The starting design was a nanobody modelled against the FeoC domain-containing HTH-type transcriptional regulator from Vibrionaceae.

The target sequence was: MILQQLKQYIEQHGRSSRSNLATHFGMSADGVEAMLAVWIRKGLIGKELVGCDSDGCCQSAKEVWYRCLDANELSVTVMR

The nanobody began as: EVQLVESGGGLVQPGRSLTLSCAASGFNIGDYLMGWYRQAPGKQRELVAAIVNDGNIYADSVKGRFTISRDNAKNSIYLQMNSLRPEDTALYYCAAESIEIYDDPDYWGQGTQVTVSS

It sat across the target's N-terminus and a nearby helix. Binder residues L33, Y37, L47, A95, E97, D106 and W108 gathered around target residues M1 to Q4. Binder D54, I57, I99 and E100 lay along the target helix from G31 to K42, and binder D60 met the target loop at G26 and M27. All the structures, and every verdict on whether a mutation helped, hurt or made no difference, came from computation rather than measurement.

The first mutant combined D54Q and Y58W in CDR2. D54 had formed a salt bridge with target R41, while Y58 only grazed target M27 and S28. The calculation disfavored the pair. Q54 hardly reached R41, W58 just brushed S28, and binder D60 stopped packing against target G26. Losing the charge pair was a plausible cause, though the tryptophan may have contributed.

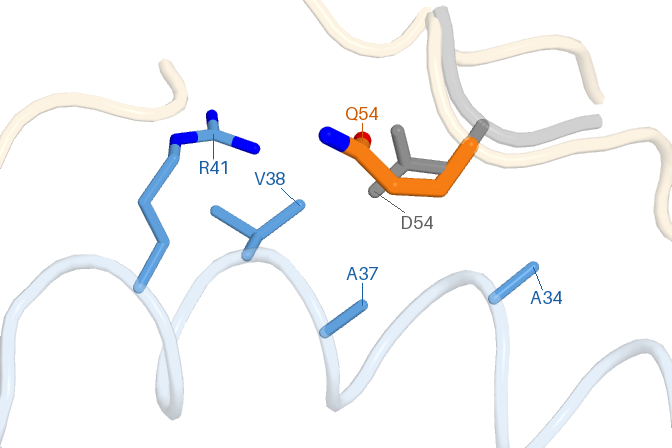
D54Q near target A34, A37, V38 and R41, with the old side chain gray, the new one orange and target residues blue. Dashes in these pictures mark polar contacts in a single prediction; the description keeps to bonds found in a majority of the models.

Again from the starting design, E97R and D106K reversed two charges in CDR3. E97 had rested against target M1 and L3 and hydrogen-bonded to the backbone of I2, L3 and Q4, while D106 lay against M1. This mutant was predicted to destabilize the complex severely, and it could not be placed reliably. A carboxylate suits the exposed backbone NH groups at the start of a helix, a role arginine presumably could not fill.

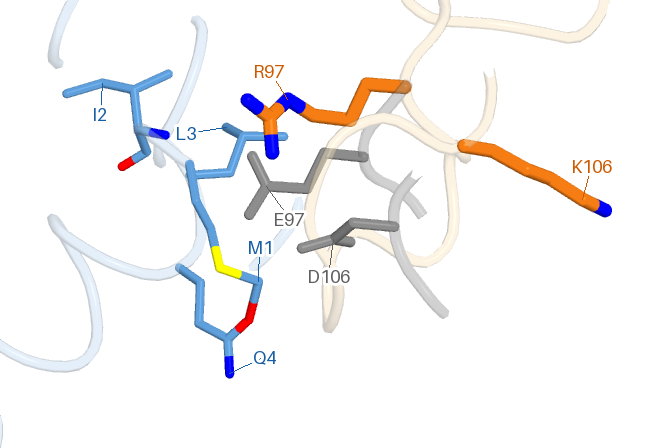
E97R and D106K beside target M1, I2, L3 and Q4.

E97S put a small, neutral side chain at that same helix start, together with Y107L, where the tyrosine had only skimmed target M1. The calculation strongly disfavored the result, and no dependable pose emerged. Serine can hydrogen-bond, but it probably lacked the reach and charge of glutamate. The effect of Y107L could not be separated out.

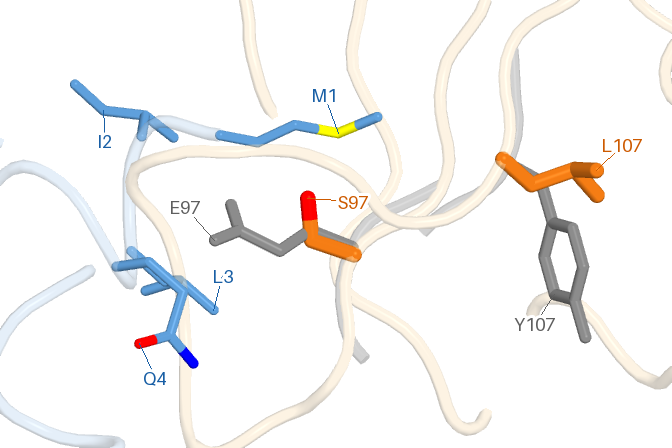
E97S and Y107L, laid onto the earlier design's pose, with target M1 to Q4.

Next came L33N in CDR1 with D54G. L33 had nestled against target I2, L3 and M35, and D54 had paired with target R41. A large destabilization was predicted, with the binding geometry left uncertain. A polar amide likely suited that hydrophobic patch poorly, and glycine could make no salt bridge, so either mutation might have been responsible.

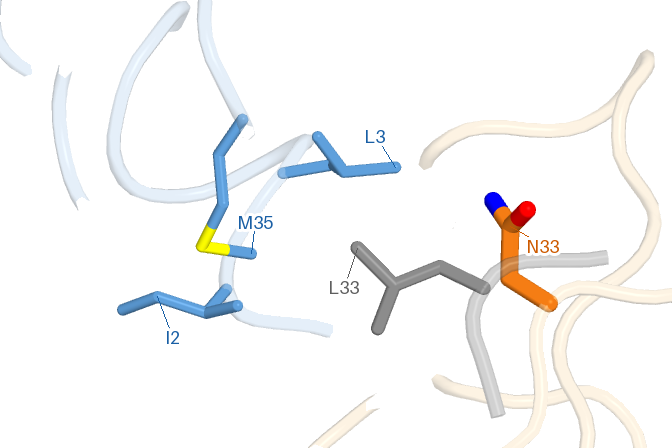
L33N among target I2, L3 and M35.

I57E changed a single CDR2 residue, one that had lain against G31, A34 and M35 on the target helix. It was disfavored by the calculation. There was no trustworthy structure to inspect, but glycine, alanine and methionine present a nonpolar surface, which would probably offer a carboxylate little in return for shedding its water.

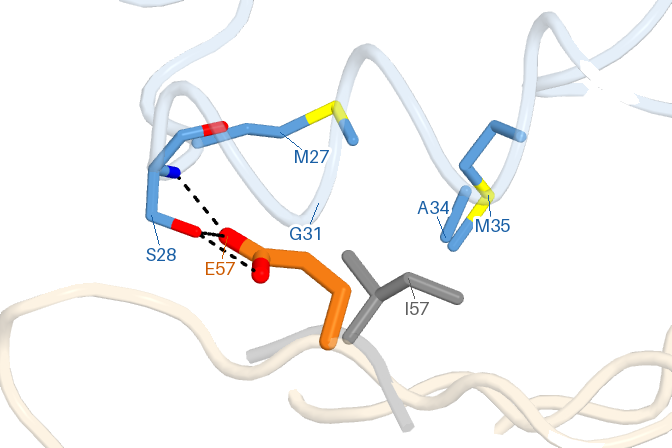
I57E with target M27, S28, G31, A34 and M35.

S98W and D106F brought two aromatic side chains into CDR3, where S98 had been in faint contact with target L3 and D106 had leaned on target M1. The complex was predicted to be far less stable, and the nanobody's position was unresolved. Crowding near the target's N-terminus seemed a reasonable explanation, although neither side chain could be singled out.

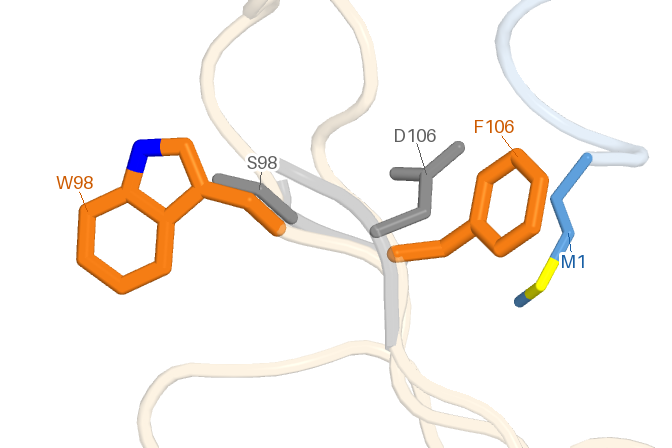
D106F and S98W with target M1.

Another mutant paired S98I with I99F. Alongside the light touch of S98 on target L3, I99 had contacted target V38 and hydrogen-bonded through its backbone to target K42. The calculation heavily disfavored this combination and gave no clear placement. Two larger neighbors may have disturbed the shape of CDR3, but there were no contacts to confirm that.

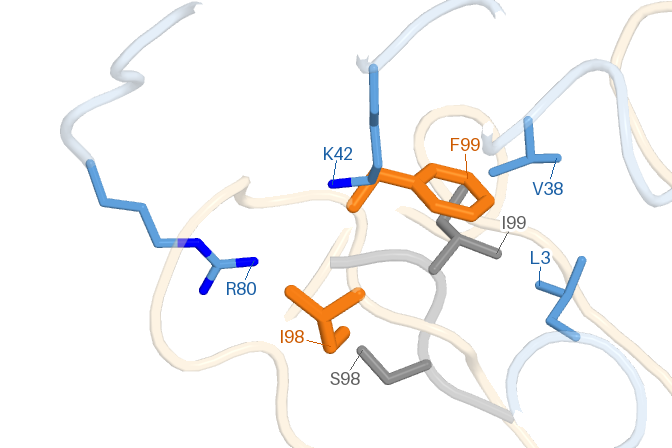
I99F and S98I with target L3, V38, K42 and R80.

L33I and S98T followed, altering the leucine that met target I2, L3 and M35 and the serine at the edge of L3. Predicted stability was essentially unchanged, so the starting design remained the running best. I33 kept only M35, binder V52 also came against that methionine, and T98 still just brushed L3. Keeping a hydrophobic residue at 33 and a small one at 98 apparently allowed some repacking.

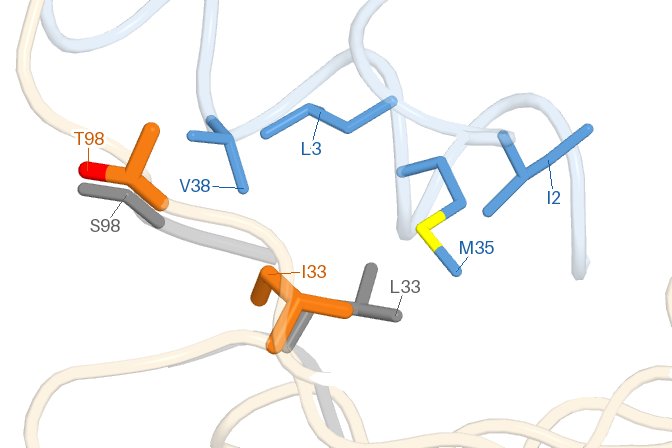
L33I and S98T near target I2, L3, M35 and V38.

E100L and D106S removed two acidic side chains from CDR3. E100 had made a salt bridge with target K42, and D106 had sat against target M1. This mutant was predicted to stabilize the complex and became the running best, carrying both mutations forward. L100 held K42 through a backbone hydrogen bond, and S106 still touched M1. Less negative charge in an acidic loop may have helped, but the contacts did not explain the gain or assign it to either mutation.

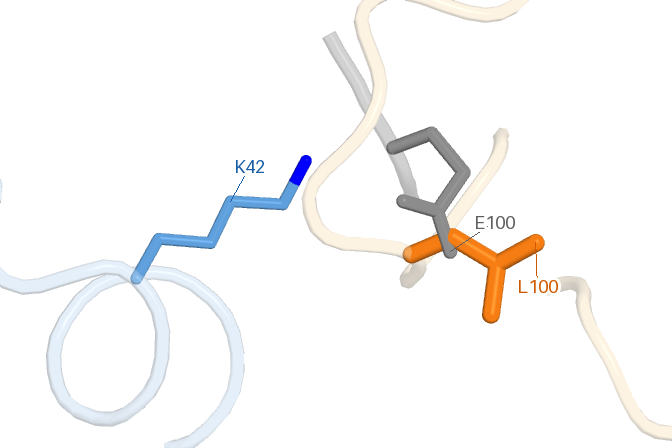
E100L beside target K42.

On that background, I99E and L100E replaced the isoleucine touching target V38 and the leucine whose backbone bonded to target K42. The calculation had no real preference, and neither mutation was kept. E99 stayed against V38 and formed a salt bridge with target R41, while E100 paired with K42. Binder I101 reached target L44, and binder L33 lost target I2. The salt bridges perhaps only repaid the cost of desolvating their charges.

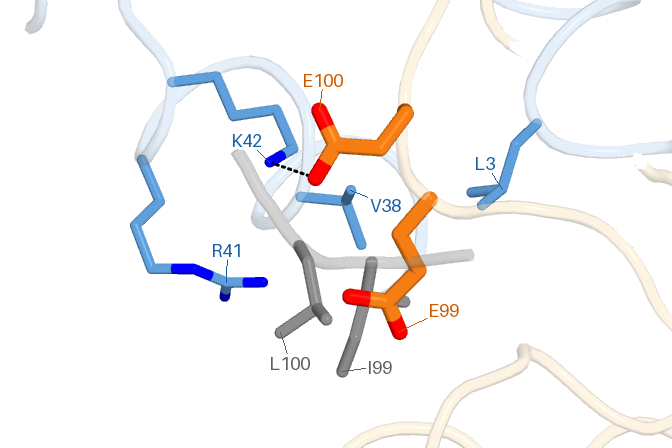
I99E and L100E with target L3, V38, R41 and K42.

E97R then appeared with Y102F. E97 had been bonded to the target backbone from I2 to Q4, whereas Y102 scarcely met target K42. The pair was predicted to destabilize the complex greatly, and no reliable arrangement was found. Since Y102F removed only a peripheral hydroxyl, the likelier cause was a positive charge facing the positive end of the target helix.

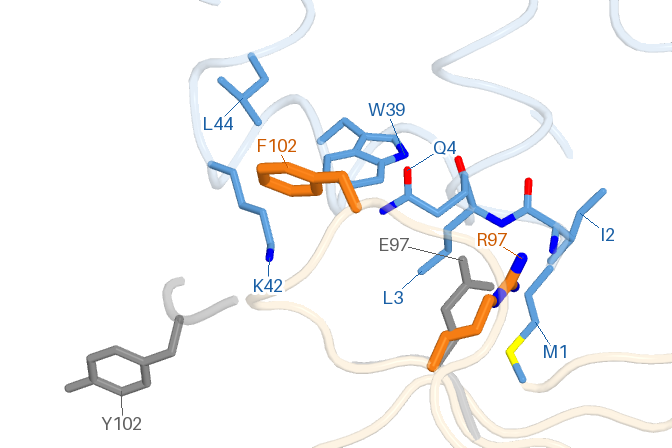
E97R and Y102F, laid onto the earlier design's pose, with target M1 to Q4, W39, K42 and L44.

N53D and E97Y changed a CDR2 asparagine with no lasting target contact and the glutamate at the target's N-terminus. The calculation disfavored them by a wide margin, leaving the pose in doubt. Tyrosine presumably could not reproduce the carboxylate's hydrogen bonds. E97 had not been mutated alone, but its loss was the common thread across several different partner mutations.

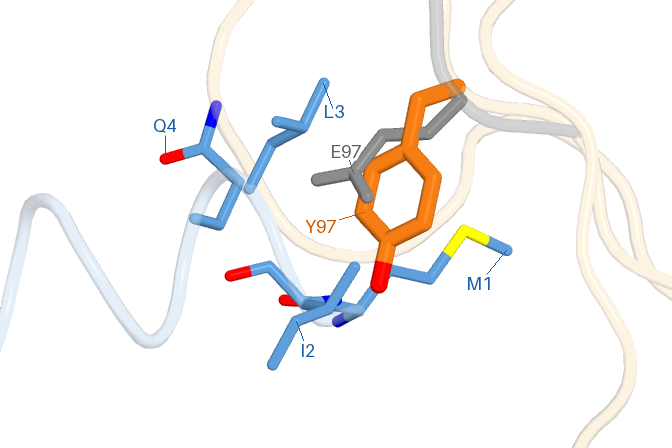
E97Y, laid onto the earlier design's pose, beside target M1, I2, L3 and Q4.

N53G and S106A trimmed two side chains, the asparagine that stood clear of the target and the serine against target M1. The prediction was a sharp destabilization. G53 remained unengaged and A106 still met M1. Binder L100 lost its hydrogen bond to target K42, although binder I101 gained target K42 and L44, and binder L33 gained target M35. These shifts hardly explained so large an effect; a more flexible CDR2 or the missing hydroxyl might have mattered.

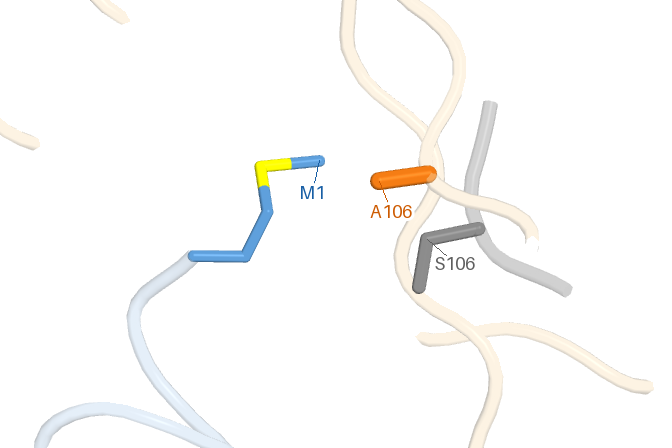
S106A next to target M1.

N53D was also combined with G55K, at two CDR2 positions that had no persistent contact with the target. The calculation favored this mutant, and both mutations entered the running best. D53 formed a salt bridge with target R41, and K55 lay against target A34. Binder L33 picked up target M35, and binder D60 hydrogen-bonded to the backbone of target M27. CDR2 seemed to engage the helix more fully, though the credit could not be divided.

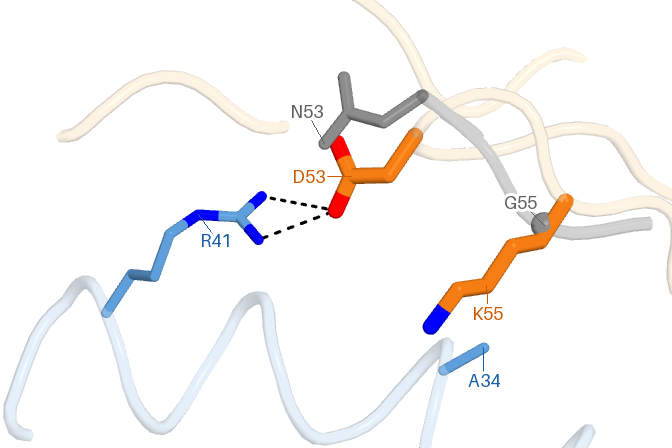
N53D and G55K with target A34 and R41.

P105S replaced a CDR3 proline that made no consistent contact with the target. It was predicted to stabilize the complex and was carried forward. S105 did not engage the target either, but binder V52 now met target A34, binder I57 met target M27, and the backbone of binder D103 bonded to target K42. The binder lost the D60 hydrogen bond to target M27 and the A95 contact with target M1. Releasing proline's backbone constraint probably let the loop settle differently.

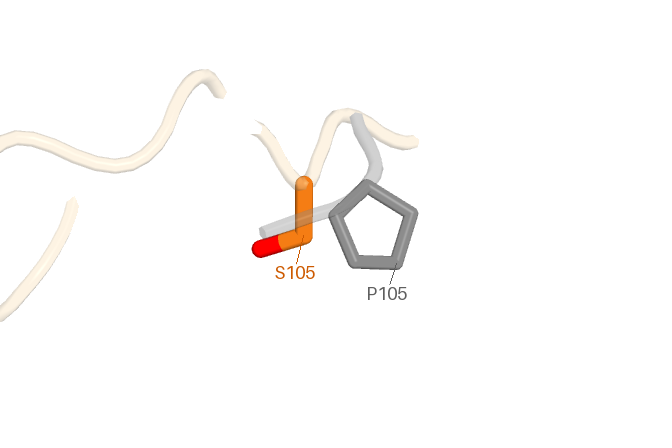
P105S in the binder, with no target residue close enough to be drawn.

K55V exchanged the lysine resting on target A34 for a short, branched side chain. The calculation rated the two about equally, and lysine stayed. V55 also contacted A34, while binder I57 slipped off it. This suggested that position 55 offered nonpolar contact and did not need a positive charge.

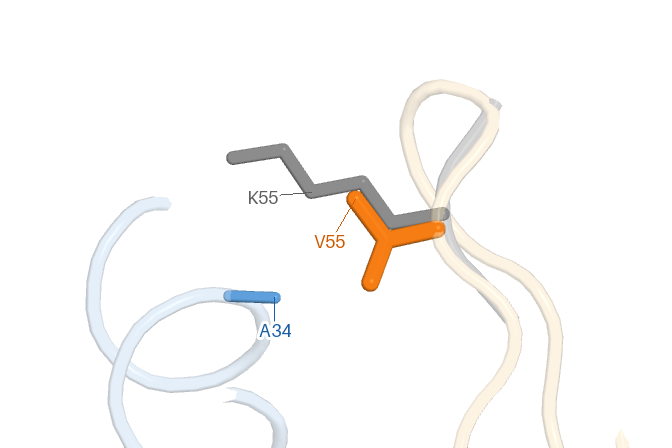
K55V beside target A34.

I99N and L100Q introduced amides where I99 had touched target V38 and the L100 backbone had bonded to target K42. They were predicted to leave stability much as it was, and were not retained. N99 kept V38 and added a backbone hydrogen bond to target R41, which binder I101 now also touched. Q100 preserved the bond to K42. Main-chain interactions likely made this stretch tolerant of such substitutions.

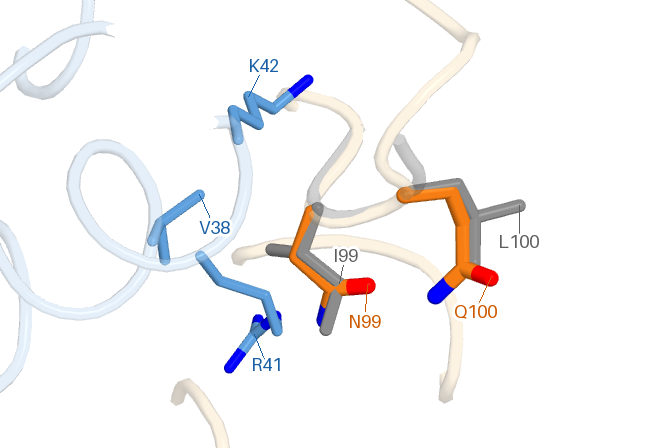
I99N and L100Q with target V38, R41 and K42.

Y58Q and A59S lay by the target loop, where Y58 had grazed G26 and M27 and A59 had grazed G26. The calculation neither favored nor disfavored them, so the running best stood. Q58 and S59 made the same marginal contacts, and binder I57 lost target A34. Both positions appeared too peripheral for these changes to matter much.

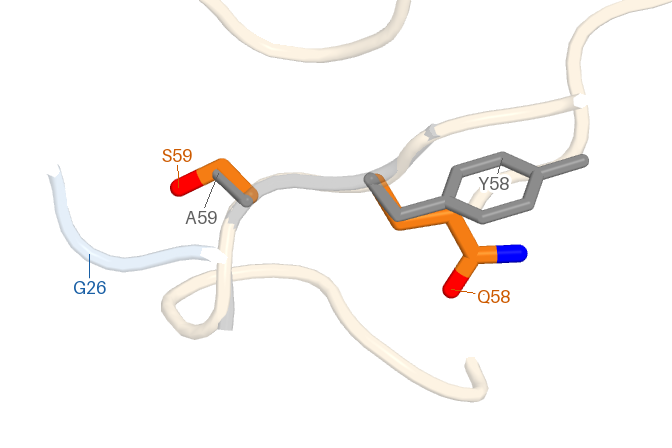
Y58Q and A59S near target G26.

V52Y and S106F enlarged the valine against target A34 and the serine against target M1. The mutant was predicted to destabilize the complex and was set aside. Y52 contacted target A34 and V38 and bonded to the A34 backbone, F106 stayed on M1, and the backbone of binder I99 bonded to target R41. However, binder D53 lost its salt bridge with R41, and binder L33 and I57 lost target I2 and M27, respectively. The added bulk may have displaced more useful interactions than it supplied.

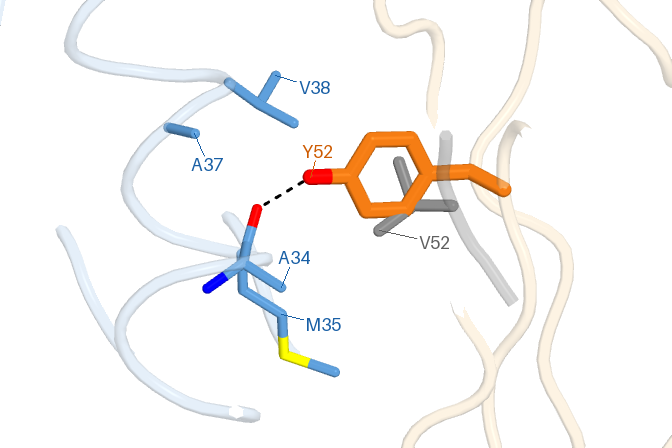
V52Y with target A34, M35, A37 and V38.

The best design overall therefore carried N53D, G55K, E100L, P105S and D106S. The calculation strongly favored it over the starting design, and its interface was predicted with confidence.

Its sequence was: EVQLVESGGGLVQPGRSLTLSCAASGFNIGDYLMGWYRQAPGKQRELVAAIVDDKNIYADSVKGRFTISRDNAKNSIYLQMNSLRPEDTALYYCAAESILIYDDSSYWGQGTQVTVSS

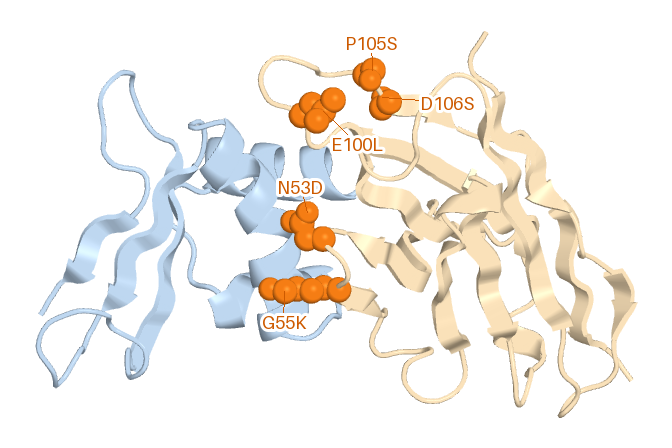
The whole final complex, with the target pale blue, the binder pale orange and the side chains that differ from the start as orange spheres.

What the predictions favored most consistently was a glutamate at binder position 97, hydrogen-bonding to the target backbone at I2, L3 and Q4. Around it, binder Y37, L47 and W108 enclosed target M1 and I2, although these three were never varied. The target's nonpolar surface appeared to want leucine or isoleucine at binder position 33, near target M35, and a hydrophobic residue such as isoleucine at 57, against target G31, A34 and M35.

Farther along the helix, the favored binder offered an acidic CDR2 residue to target R41, in the end D53, and either lysine or valine at 55 against target A34. In CDR3, the predictions preferred serine to proline at 105, and favored serine at 106 in combination with leucine at 100. Backbone hydrogen bonds to target K42 seemed sufficient there, and positions 99 and 100 accepted polar or acidic side chains without gaining from them.

The changes to avoid, according to the predictions, were replacing binder E97 and putting a negative charge at 57. Paired mutations also cautioned against a polar residue at 33, bulky residues at 52, 98 or 106, an aromatic ring at 99, glycine at 53 together with alanine at 106, and leaving target R41 without an acidic partner.